Antibody swaps against a Big-1 domain-containing protein

The target is a Big-1 domain-containing protein from Polyangium, possibly one domain of it: MRSFLVYTLGFCLIPLAACSSGEVACTLIATVSVTVEVVDGTGAPVTDADLTYTVNGGPSKPCEQVFENSYDCGTEEAGDFVITANRDASTKTASVTVTADECHVIGQTLTMTID

The starting antibody, numbered sequentially along each chain: VH: EVQLQESGPSLVKPSQTLSLTCSVTGDSVTSGLWSWIRKFPGNKLEYMGYISLRGGTYYHPSLKSRISITRDTSKNQHYLQLSSVTTEDTATYYCANKGGWYWGEGTLVTVSA VL: DIVLTQSPATLSVTPGDSVSLSCRASQSVSRYLHWYQQKSHESPRLLIKYASTLFSGIPSRFSGSGSGTDFTLSINSVETEDFGMYFCQQLHSPPATFGGGTKLEIK

Modelled complex:
């Protein structure tokens, strides 16, 4: 009797962390992993930078420039991100860890400064 | 580039379970959202549901009692099961990532006696 | 459920014409609206995500605008490969829903 009360939250044997009856109310919108705003030393928007990212030391992928100086770096990818911004001869990097809940990544926002 | 390919039977009898496989290349099923969408005769599209990067699922409320979306990360595949089918389930079935960013080629499934 | 109403149902044009397709939502979907193209015997293809963001690899003659309830897909100078069906999809509120489509056909 008491053992059933301990396990009534999940009747899942394999695996316990993935115990779901299909009742999870996840949202429909794919979540951006890292949103990056790019500015110069005065805080003015920089729209001509090239941004790339890696996850967990993997292959370099381009970030998507979605609006002026705003970039989406990865979508629903979790792990250790390294963002590289290139503008003419200047290069800057930033790092952030992206985690996930049961449904989506927990999106991160960065501001990167590059002259 | 991510590519998706549906496979499974093209004919299923009423009351049976429709089972489809989506094979994914160019990305991992442990990254992103992996969706099933169907197109009925007459060009009506229905978003059926998805499985997330961590195995969480979302199902269309009208399908919730009959649908299961699962995955096998070692094969880089995800699956649709739709039980108790009727002729109303005749459609072209597509798998897609991120709710519709990239789509498979689609597979026509006819439910007929 | 959020109903997406697309108009017109059919649009007959000559290559080179510029056109606008409408998608109207029964309630606000903010900017969470995507546009798809589906040509005969092909899978749907994402054109515009989040109302106005051109998807990777899509020609710049396609553009999207709007927010809330009224959305427009514009094609500047229609090319022969553009004929087919166009669908909008909202992802703001479950269940995700699609519009009924607009058929773009040669005059």
């Amino acid at each position: 009797m008491r053992s059933f009360l301990v396990y009534t939250l999940g009747f899942c044997l394999i695996p316990l962390a993935a115990c779901s009856s299909g009742e999870v109310a996840c949202t429909l919108i794919a979540t951006v992993s890292v949103t990056v705003e790019v500015v110069d030393g005065t805080g003015a928007p920089v729209t001509d930078a090239d941004l790339t990212y890696t996850v967990n030391g993997g292959p370099s992928k381009p970030c998507e420039q979605v609006f002026e100086n705003s970039y989406d770096c990865g979508t629903e990818e979790a792990g250790d991100f390294v963002i590289t911004a290139n503008r003419d001869a200047s290069t800057k990097t930033a790092s952030v860890t992206v985690t996930a809940d049961e449904c989506h990544v927990i999106g991160q926002t960065l501001t990167m400064t590059i002259d | 580039e991510v590519q998706l390919q549906e496979s499974g039977p093209s004919l299923v009898k009423p009351s049976q379970t429709l089972s489809l496989t989506c094979s994914v290349t160019g990305d991992s099923v442990t990254s992103g959202l992996w969706s099933w969408i169907r197109k009925f005769p007459g060009n009506k599209l229905e978003y059926m549901g998805y499985i997330s990067l961590r195995g969480g699922t979302y199902y269309h409320p009208s399908l919730k009692s009959r649908i299961s979306i699962t995955r096998d990360t070692s094969k880089n595949q995800h699956y649709l099961q739709l039980s108790s089918v009727t002729t109303e389930d005749t459609a072209t079935y597509y798998c897609a990532n991120k709710g519709g960013w990239y789509w498979g080629e689609g597979t026509l499934v006819t439910v007929s006696a | 459920d959020i109903v997406l109403t697309q108009s017109p149902a059919t649009l007959s044009v000559t290559p080179g014409d510029s056109v606008s397709l409408s998608c109207r939502a029964s309630q606000s979907v903010s900017r969470y609206l995507h546009w798809y193209q589906q040509k005969s015997h092909e899978s749907p293809r994402l054109l515009i995500k989040y109302a106005s963001t051109l998807f990777s690899g899509i020609p710049s003659r396609f553009s999207g605008s709007g927010s809330g309830t009224d959305f427009t897909l514009s094609i500047n100078s229609v090319e022969t490969e553009d004929f087919g069906m166009y669908f909008c999809q909202q992802l703001h509120s479950p269940p995700a829903t699609f519009g009924g489509g607009t058929k773009l056909e040669i005059k």

All structures and outcomes here are a model's predictions, plausible but unmeasured.

Round 1. Q: What follows from swapping VH tyrosine 50 to asparagine and VL tyrosine 32 to methionine?
A: Binding is predicted to weaken. VH Tyr50, in CDR-H2, lies against target Cys26 to Leu28 and hydrogen-bonds to Thr27 and His104, while VL Tyr32 touches target Ile29. The variant has no reliable pose, leaving the cause open.

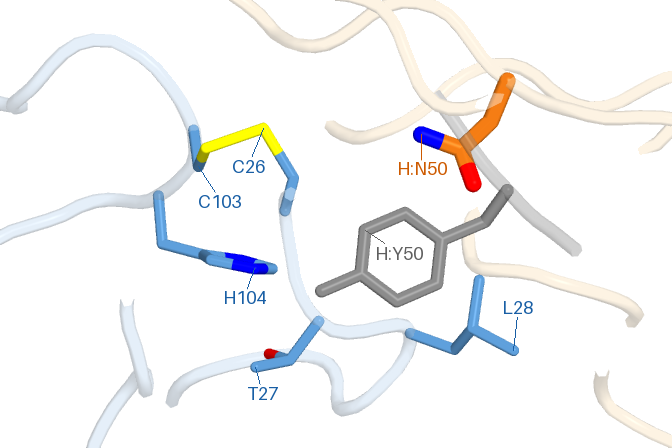
VH tyrosine 50 to asparagine near target Cys26 to Leu28 and His104, with the old side chain gray, the new orange and the target blue. Dashes in these pictures mark polar contacts in a single prediction; some don't hold up in repeat predictions, and the text doesn't count them.

Round 2. Q: How about VH threonine 57 to aspartate with VL tyrosine 50 to aspartate?
A: Predicted binding holds level. VH Asp57 brings negative charge near target Glu23, and VL Asp50 loses the tyrosine's hydrogen bond to the target's Ala30 backbone. Both look unfavorable, so the contacts do not explain the tie.

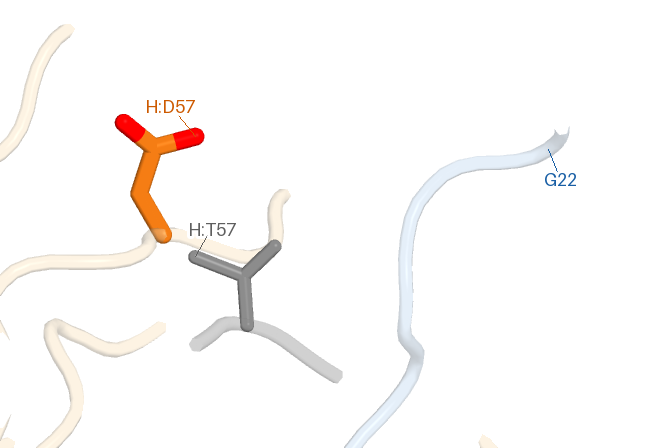
VH threonine 57 to aspartate near target Gly22.

Round 3. Q: What about VH leucine 53 to phenylalanine with VL serine 93 to asparagine?
A: This variant is predicted to bind much more weakly. VH Leu53 rests against target Ala100 and His104, whereas VL Ser93 only grazes target Leu28. A rigid ring may crowd the leucine's site, but no dependable pose confirms that.

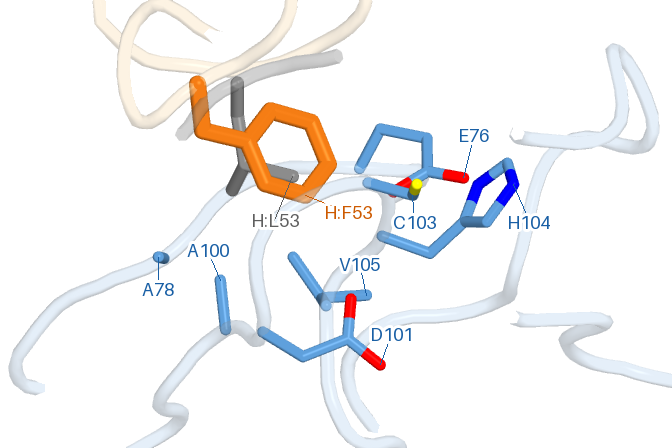
VH leucine 53 to phenylalanine near target Ala100 and His104.

Round 4. Q: How does VH arginine 54 to phenylalanine fare with VL serine 93 to threonine?
A: Predicted binding barely moves. VH Arg54 lies along target Ala100 to Glu102 and hydrogen-bonds to the Ala100 backbone. Phenylalanine keeps only packing against Ala100, and VL Thr93 makes no lasting contact, suggesting the arginine is dispensable.

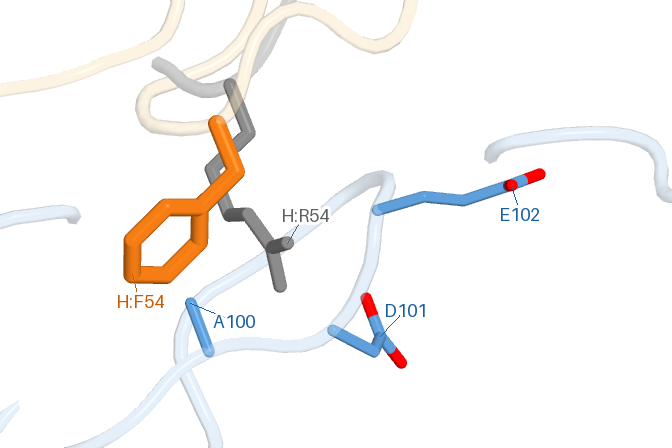
VH arginine 54 to phenylalanine near target Ala100 to Glu102.

Round 5. Q: What comes of VH serine 31 to tyrosine and VH tyrosine 50 to glycine?
A: The model predicts about the same binding. VH Tyr31, in CDR-H1, packs against target Glu77, which serine only brushed, while VH Gly50 surrenders the ring's contacts. Gain may offset loss, or that ring may matter less than it appears.

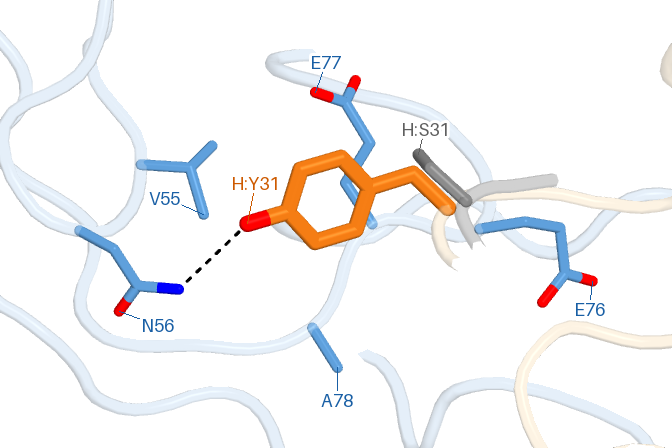
VH serine 31 to tyrosine near target Glu76 and Glu77.

Round 6. Q: What happens with VH serine 52 to asparagine, VH lysine 98 to histidine, VL tyrosine 32 to histidine and VL serine 93 to arginine?
A: Predicted binding is essentially unchanged. VH Asn52 hydrogen-bonds to the backbone of target Cys103 as well as Glu102, and VH His98 extends from target Thr75 to Ala30 and Glu76. VL His32 still touches target Ile29, and VL Arg93 finds no steady partner. Losses elsewhere may cancel the gains.

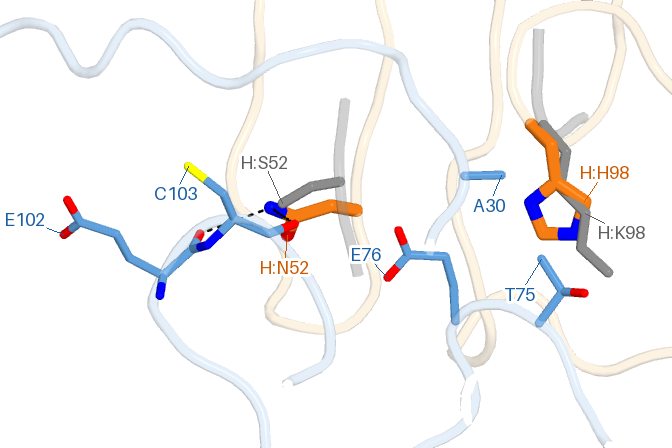
VH lysine 98 to histidine and serine 52 to asparagine near target Thr75, Glu76, Glu102 and Cys103.

Round 7. Q: What about VH serine 31 to valine, tyrosine 50 to phenylalanine, threonine 57 to isoleucine and tyrosine 59 to lysine?
A: No real change in binding is predicted. VH Phe50 keeps packing against target Cys26 and Leu28 without hydrogen bonds, so the hydroxyl seems optional. VH Val31 meets target Glu77, while VH Ile57 and Lys59 offer little contact.

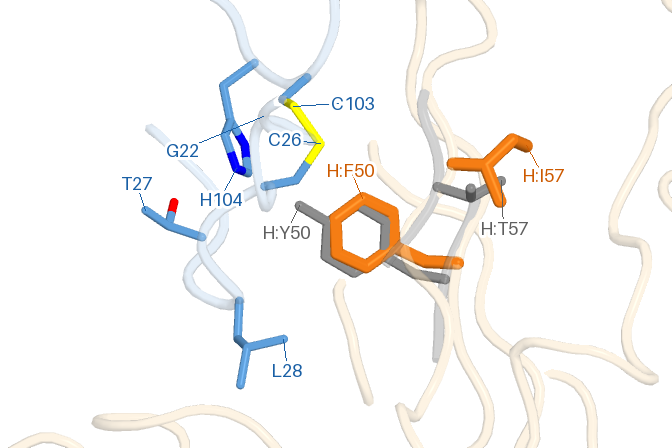
VH tyrosine 50 to phenylalanine and threonine 57 to isoleucine near target Cys26 to Leu28.

Round 8. Q: How do VH arginine 54 to tyrosine and VL tyrosine 50 to glycine fare?
A: The pair is predicted to bind more weakly. Both original residues hydrogen-bond to target backbone, at Ala100 and Ala30 respectively. Each bond was lost without penalty earlier, so losing both might matter, but the pose is too uncertain to tell.

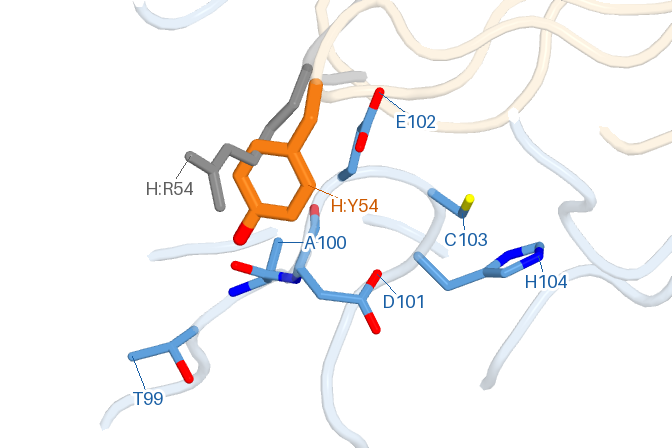
VH arginine 54 to tyrosine, laid onto the earlier design's pose, near target Ala100 to Glu102.

Round 9. Q: What follows from VH serine 52 to aspartate, leucine 53 to isoleucine, threonine 57 to alanine and tyrosine 59 to tryptophan?
A: Predicted binding stays about even. In a shifted pose, VH Ile53 adds contact with target Cys103 and a backbone hydrogen bond to Glu102, while VH Asp52 loses serine's bond there. VH Trp59 reaches target Ser21 and Gly22, which VH Ala57 skims. Contacts seem traded rather than improved.

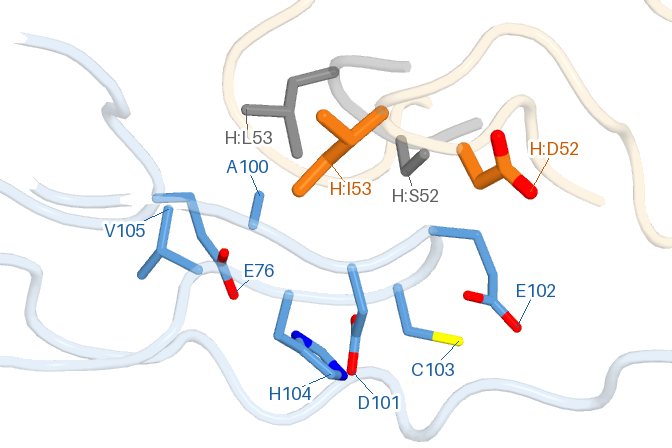
VH leucine 53 to isoleucine and serine 52 to aspartate near target Ala100 to His104.

Round 10. Q: What comes of VH glycine 56 to tyrosine with VL tyrosine 32 to arginine?
A: Much weaker binding is predicted, with no trustworthy pose. VH Gly56 pairs backbone to backbone with target Glu102, a close approach that a ring might obstruct. Charged VL Arg32 may also suit hydrophobic target Ile29 poorly.

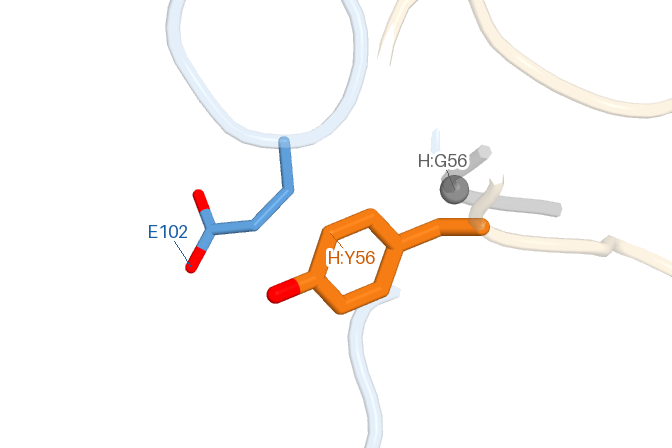
VH glycine 56 to tyrosine near target Glu102.

Round 11. Q: How about VH glycine 32 to arginine and VL proline 94 to isoleucine?
A: Predicted binding falls sharply. VH Gly32 forms a backbone hydrogen bond with target Glu76, and VL Pro94, in CDR-L3, touches target Leu28. Arginine may lack room despite the nearby acids, though the variant's placement is unresolved.

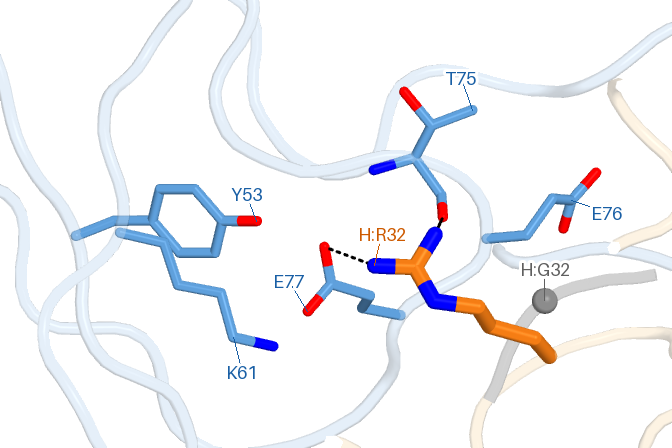
VH glycine 32 to arginine near target Thr75 to Glu77.

Round 12. Q: What happens with VH leucine 33 to alanine and VL proline 94 to glycine?
A: The variant is predicted to bind more weakly. VH Leu33 sits against target Ala30, Glu76 and His104. Shrinking both residues plausibly removes hydrophobic packing there and at target Leu28, although no firm pose emerges.

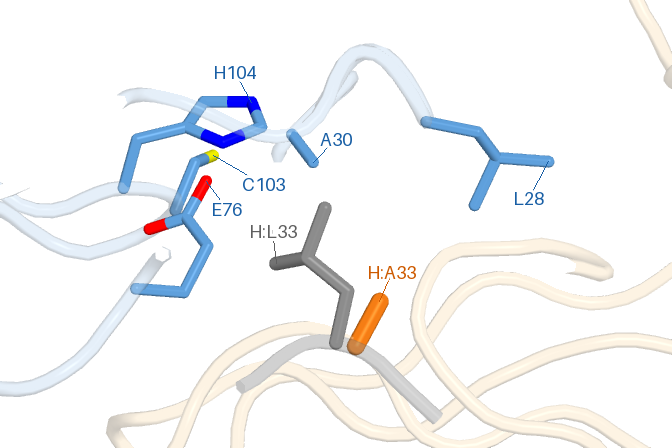
VH leucine 33 to alanine near target Ala30, Glu76 and His104.

Round 13. Q: What about VH serine 52 to threonine, VH leucine 53 to glycine, VH arginine 54 to serine and VL leucine 91 to glycine?
A: A large drop in binding is predicted, and the pose is unreliable. The VH residues hold target Ala100 to His104, while VL Leu91 contacts target Leu28. Stripping two leucine side chains may be costly, but no swap is isolated.

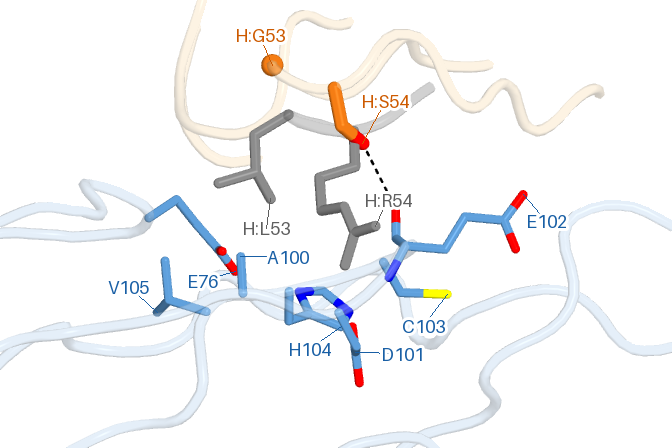
VH arginine 54 to serine and leucine 53 to glycine near target Ala100 to His104.

Round 14. Q: How do VH leucine 33 to serine and arginine 54 to tyrosine fare?
A: They are predicted to weaken binding greatly, leaving no credible pose. Small, polar serine probably cannot replace leucine against target Ala30 and His104. However, VH Tyr54 also features in round 8 and could share responsibility.

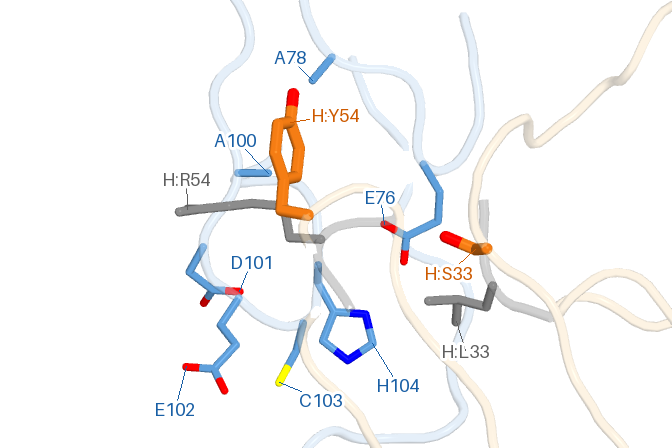
VH arginine 54 to tyrosine and leucine 33 to serine near target Glu76 and Ala100 to His104.

Round 15. Q: What follows from VH serine 31 to asparagine and glycine 100 to phenylalanine?
A: This design is predicted to bind much more tightly and replaces the start as the best design so far. VH Asn31 packs against target Glu76 and Glu77, and VH Phe100, in CDR-H3, reaches target Leu28 where glycine had no steady contact. The pose shifts, bringing VH Leu33 onto target Cys26 and Leu28 as VH Gly32 loses its hydrogen bond. Burying that leucine may help, though the swaps share the credit.

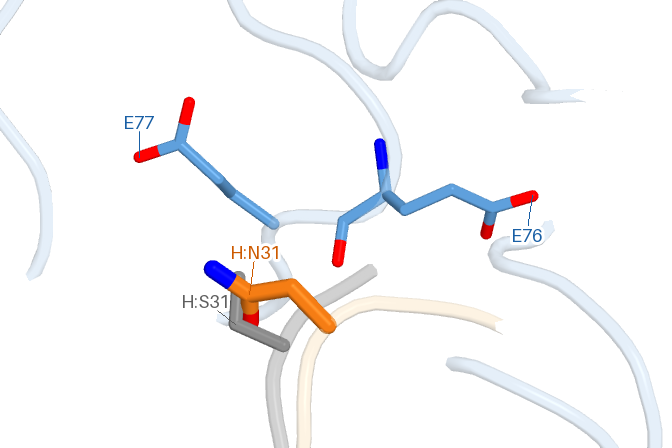
VH serine 31 to asparagine near target Glu76 and Glu77.

Round 16. Q: On that design, what comes of VH leucine 53 to valine and VL proline 94 to phenylalanine?
A: Tighter binding is predicted, and both swaps carry forward. VH Val53 trades target Ala100 for Glu102 and Cys103, adding a backbone hydrogen bond to Glu102. VL Phe94 only brushes target Leu28, where proline packed. The shorter valine may let the loops approach more closely.

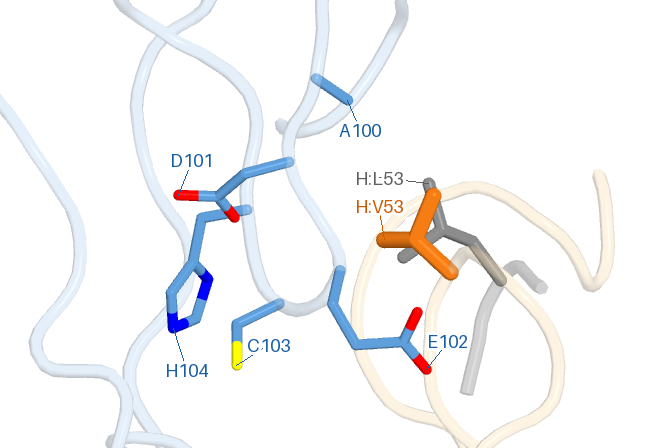
VH leucine 53 to valine near target Ala100 to His104.

Round 17. Q: What about VH glycine 32 to proline, VH threonine 57 to isoleucine, VH tyrosine 59 to serine and VL alanine 96 to asparagine?
A: Against round 16, binding is predicted to be far weaker. VH Pro32 gains packing around target Ala100 and His104, but VH Ile57 loses the backbone hydrogen bond to target Val24, and VH Ser59 stays peripheral. Polar VL Asn96 meets hydrophobic target Leu28, VH Leu33 leaves it, and VH Asp27 nears like-charged target Glu77. The new packing apparently cannot compensate.

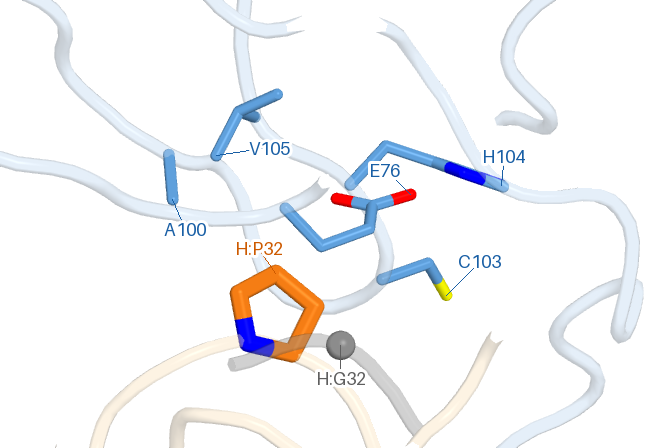
VH glycine 32 to proline near target Glu76, Ala100 and Cys103 to Val105.

Round 18. Q: What happens with VH serine 52 to alanine, arginine 54 to serine, tyrosine 58 to glycine and tryptophan 101 to leucine?
A: The variant is predicted to bind more tightly than round 16, and all four swaps are kept. VH Ser54 hydrogen-bonds to the backbone of target Glu102, replacing arginine's bond to Ala100, while VH Ala52 gives up its Glu102 bonds. VH Gly58 and Leu101 largely release target Glu23 to Ala25, and Ala30 and Thr75, respectively. Smaller residues may fit better, but the contacts explain the gain only partly.

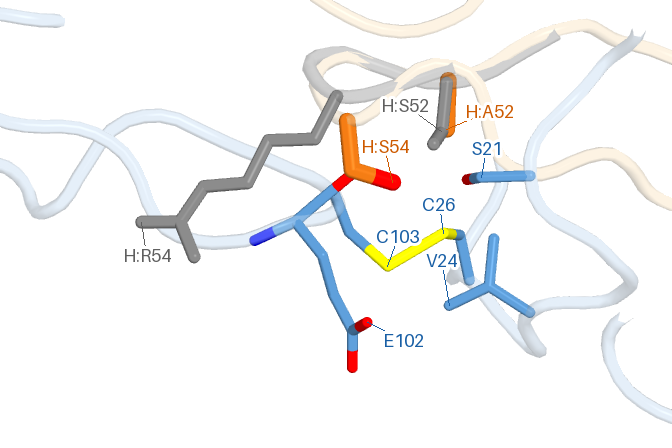
VH arginine 54 to serine and serine 52 to alanine near target Val24, Cys26, Glu102 and Cys103, with the old binder laid onto the new pose.

The overall best combines rounds 15, 16 and 18 and is predicted to bind much more tightly than the start: VH: EVQLQESGPSLVKPSQTLSLTCSVTGDSVTNGLWSWIRKFPGNKLEYMGYIAVSGGTGYHPSLKSRISITRDTSKNQHYLQLSSVTTEDTATYYCANKGFLYWGEGTLVTVSA VL: DIVLTQSPATLSVTPGDSVSLSCRASQSVSRYLHWYQQKSHESPRLLIKYASTLFSGIPSRFSGSGSGTDFTLSINSVETEDFGMYFCQQLHSFPATFGGGTKLEIK

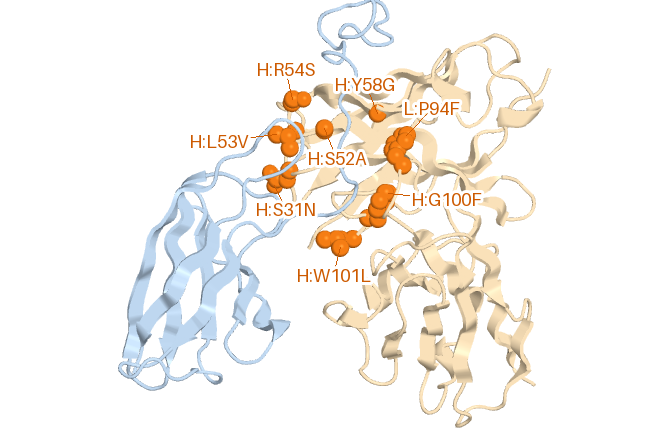
The final complex, with the target pale blue, the binder pale orange and the changed side chains as orange spheres.

The predictions favor hydrophobic cover for target Cys26, Leu28 and Ile29, supplied by VH Leu33 and Tyr50 and VL Tyr32, Tyr50, Leu91 and Phe94. They also favor hydrogen bonds to the target's loop backbone, from compact VH Val53 and Ser54 at Glu102 and from VH Thr57 at Gly22 and Val24. VH Asn31 and Lys98 cover target Thr75 to Glu77, while framework VH Lys64 and VL Lys49 form salt bridges with target Glu23 and Glu64. VH Phe100 arrives with the largest predicted gain, though it is not among the final pose's main contacts.

Since every swap was tested in combination, the cautions are tentative. The predictions disfavor replacing VH Gly32 or Gly56, shrinking VH Leu33, and placing phenylalanine or glycine at VH 53 or tyrosine at VH 54.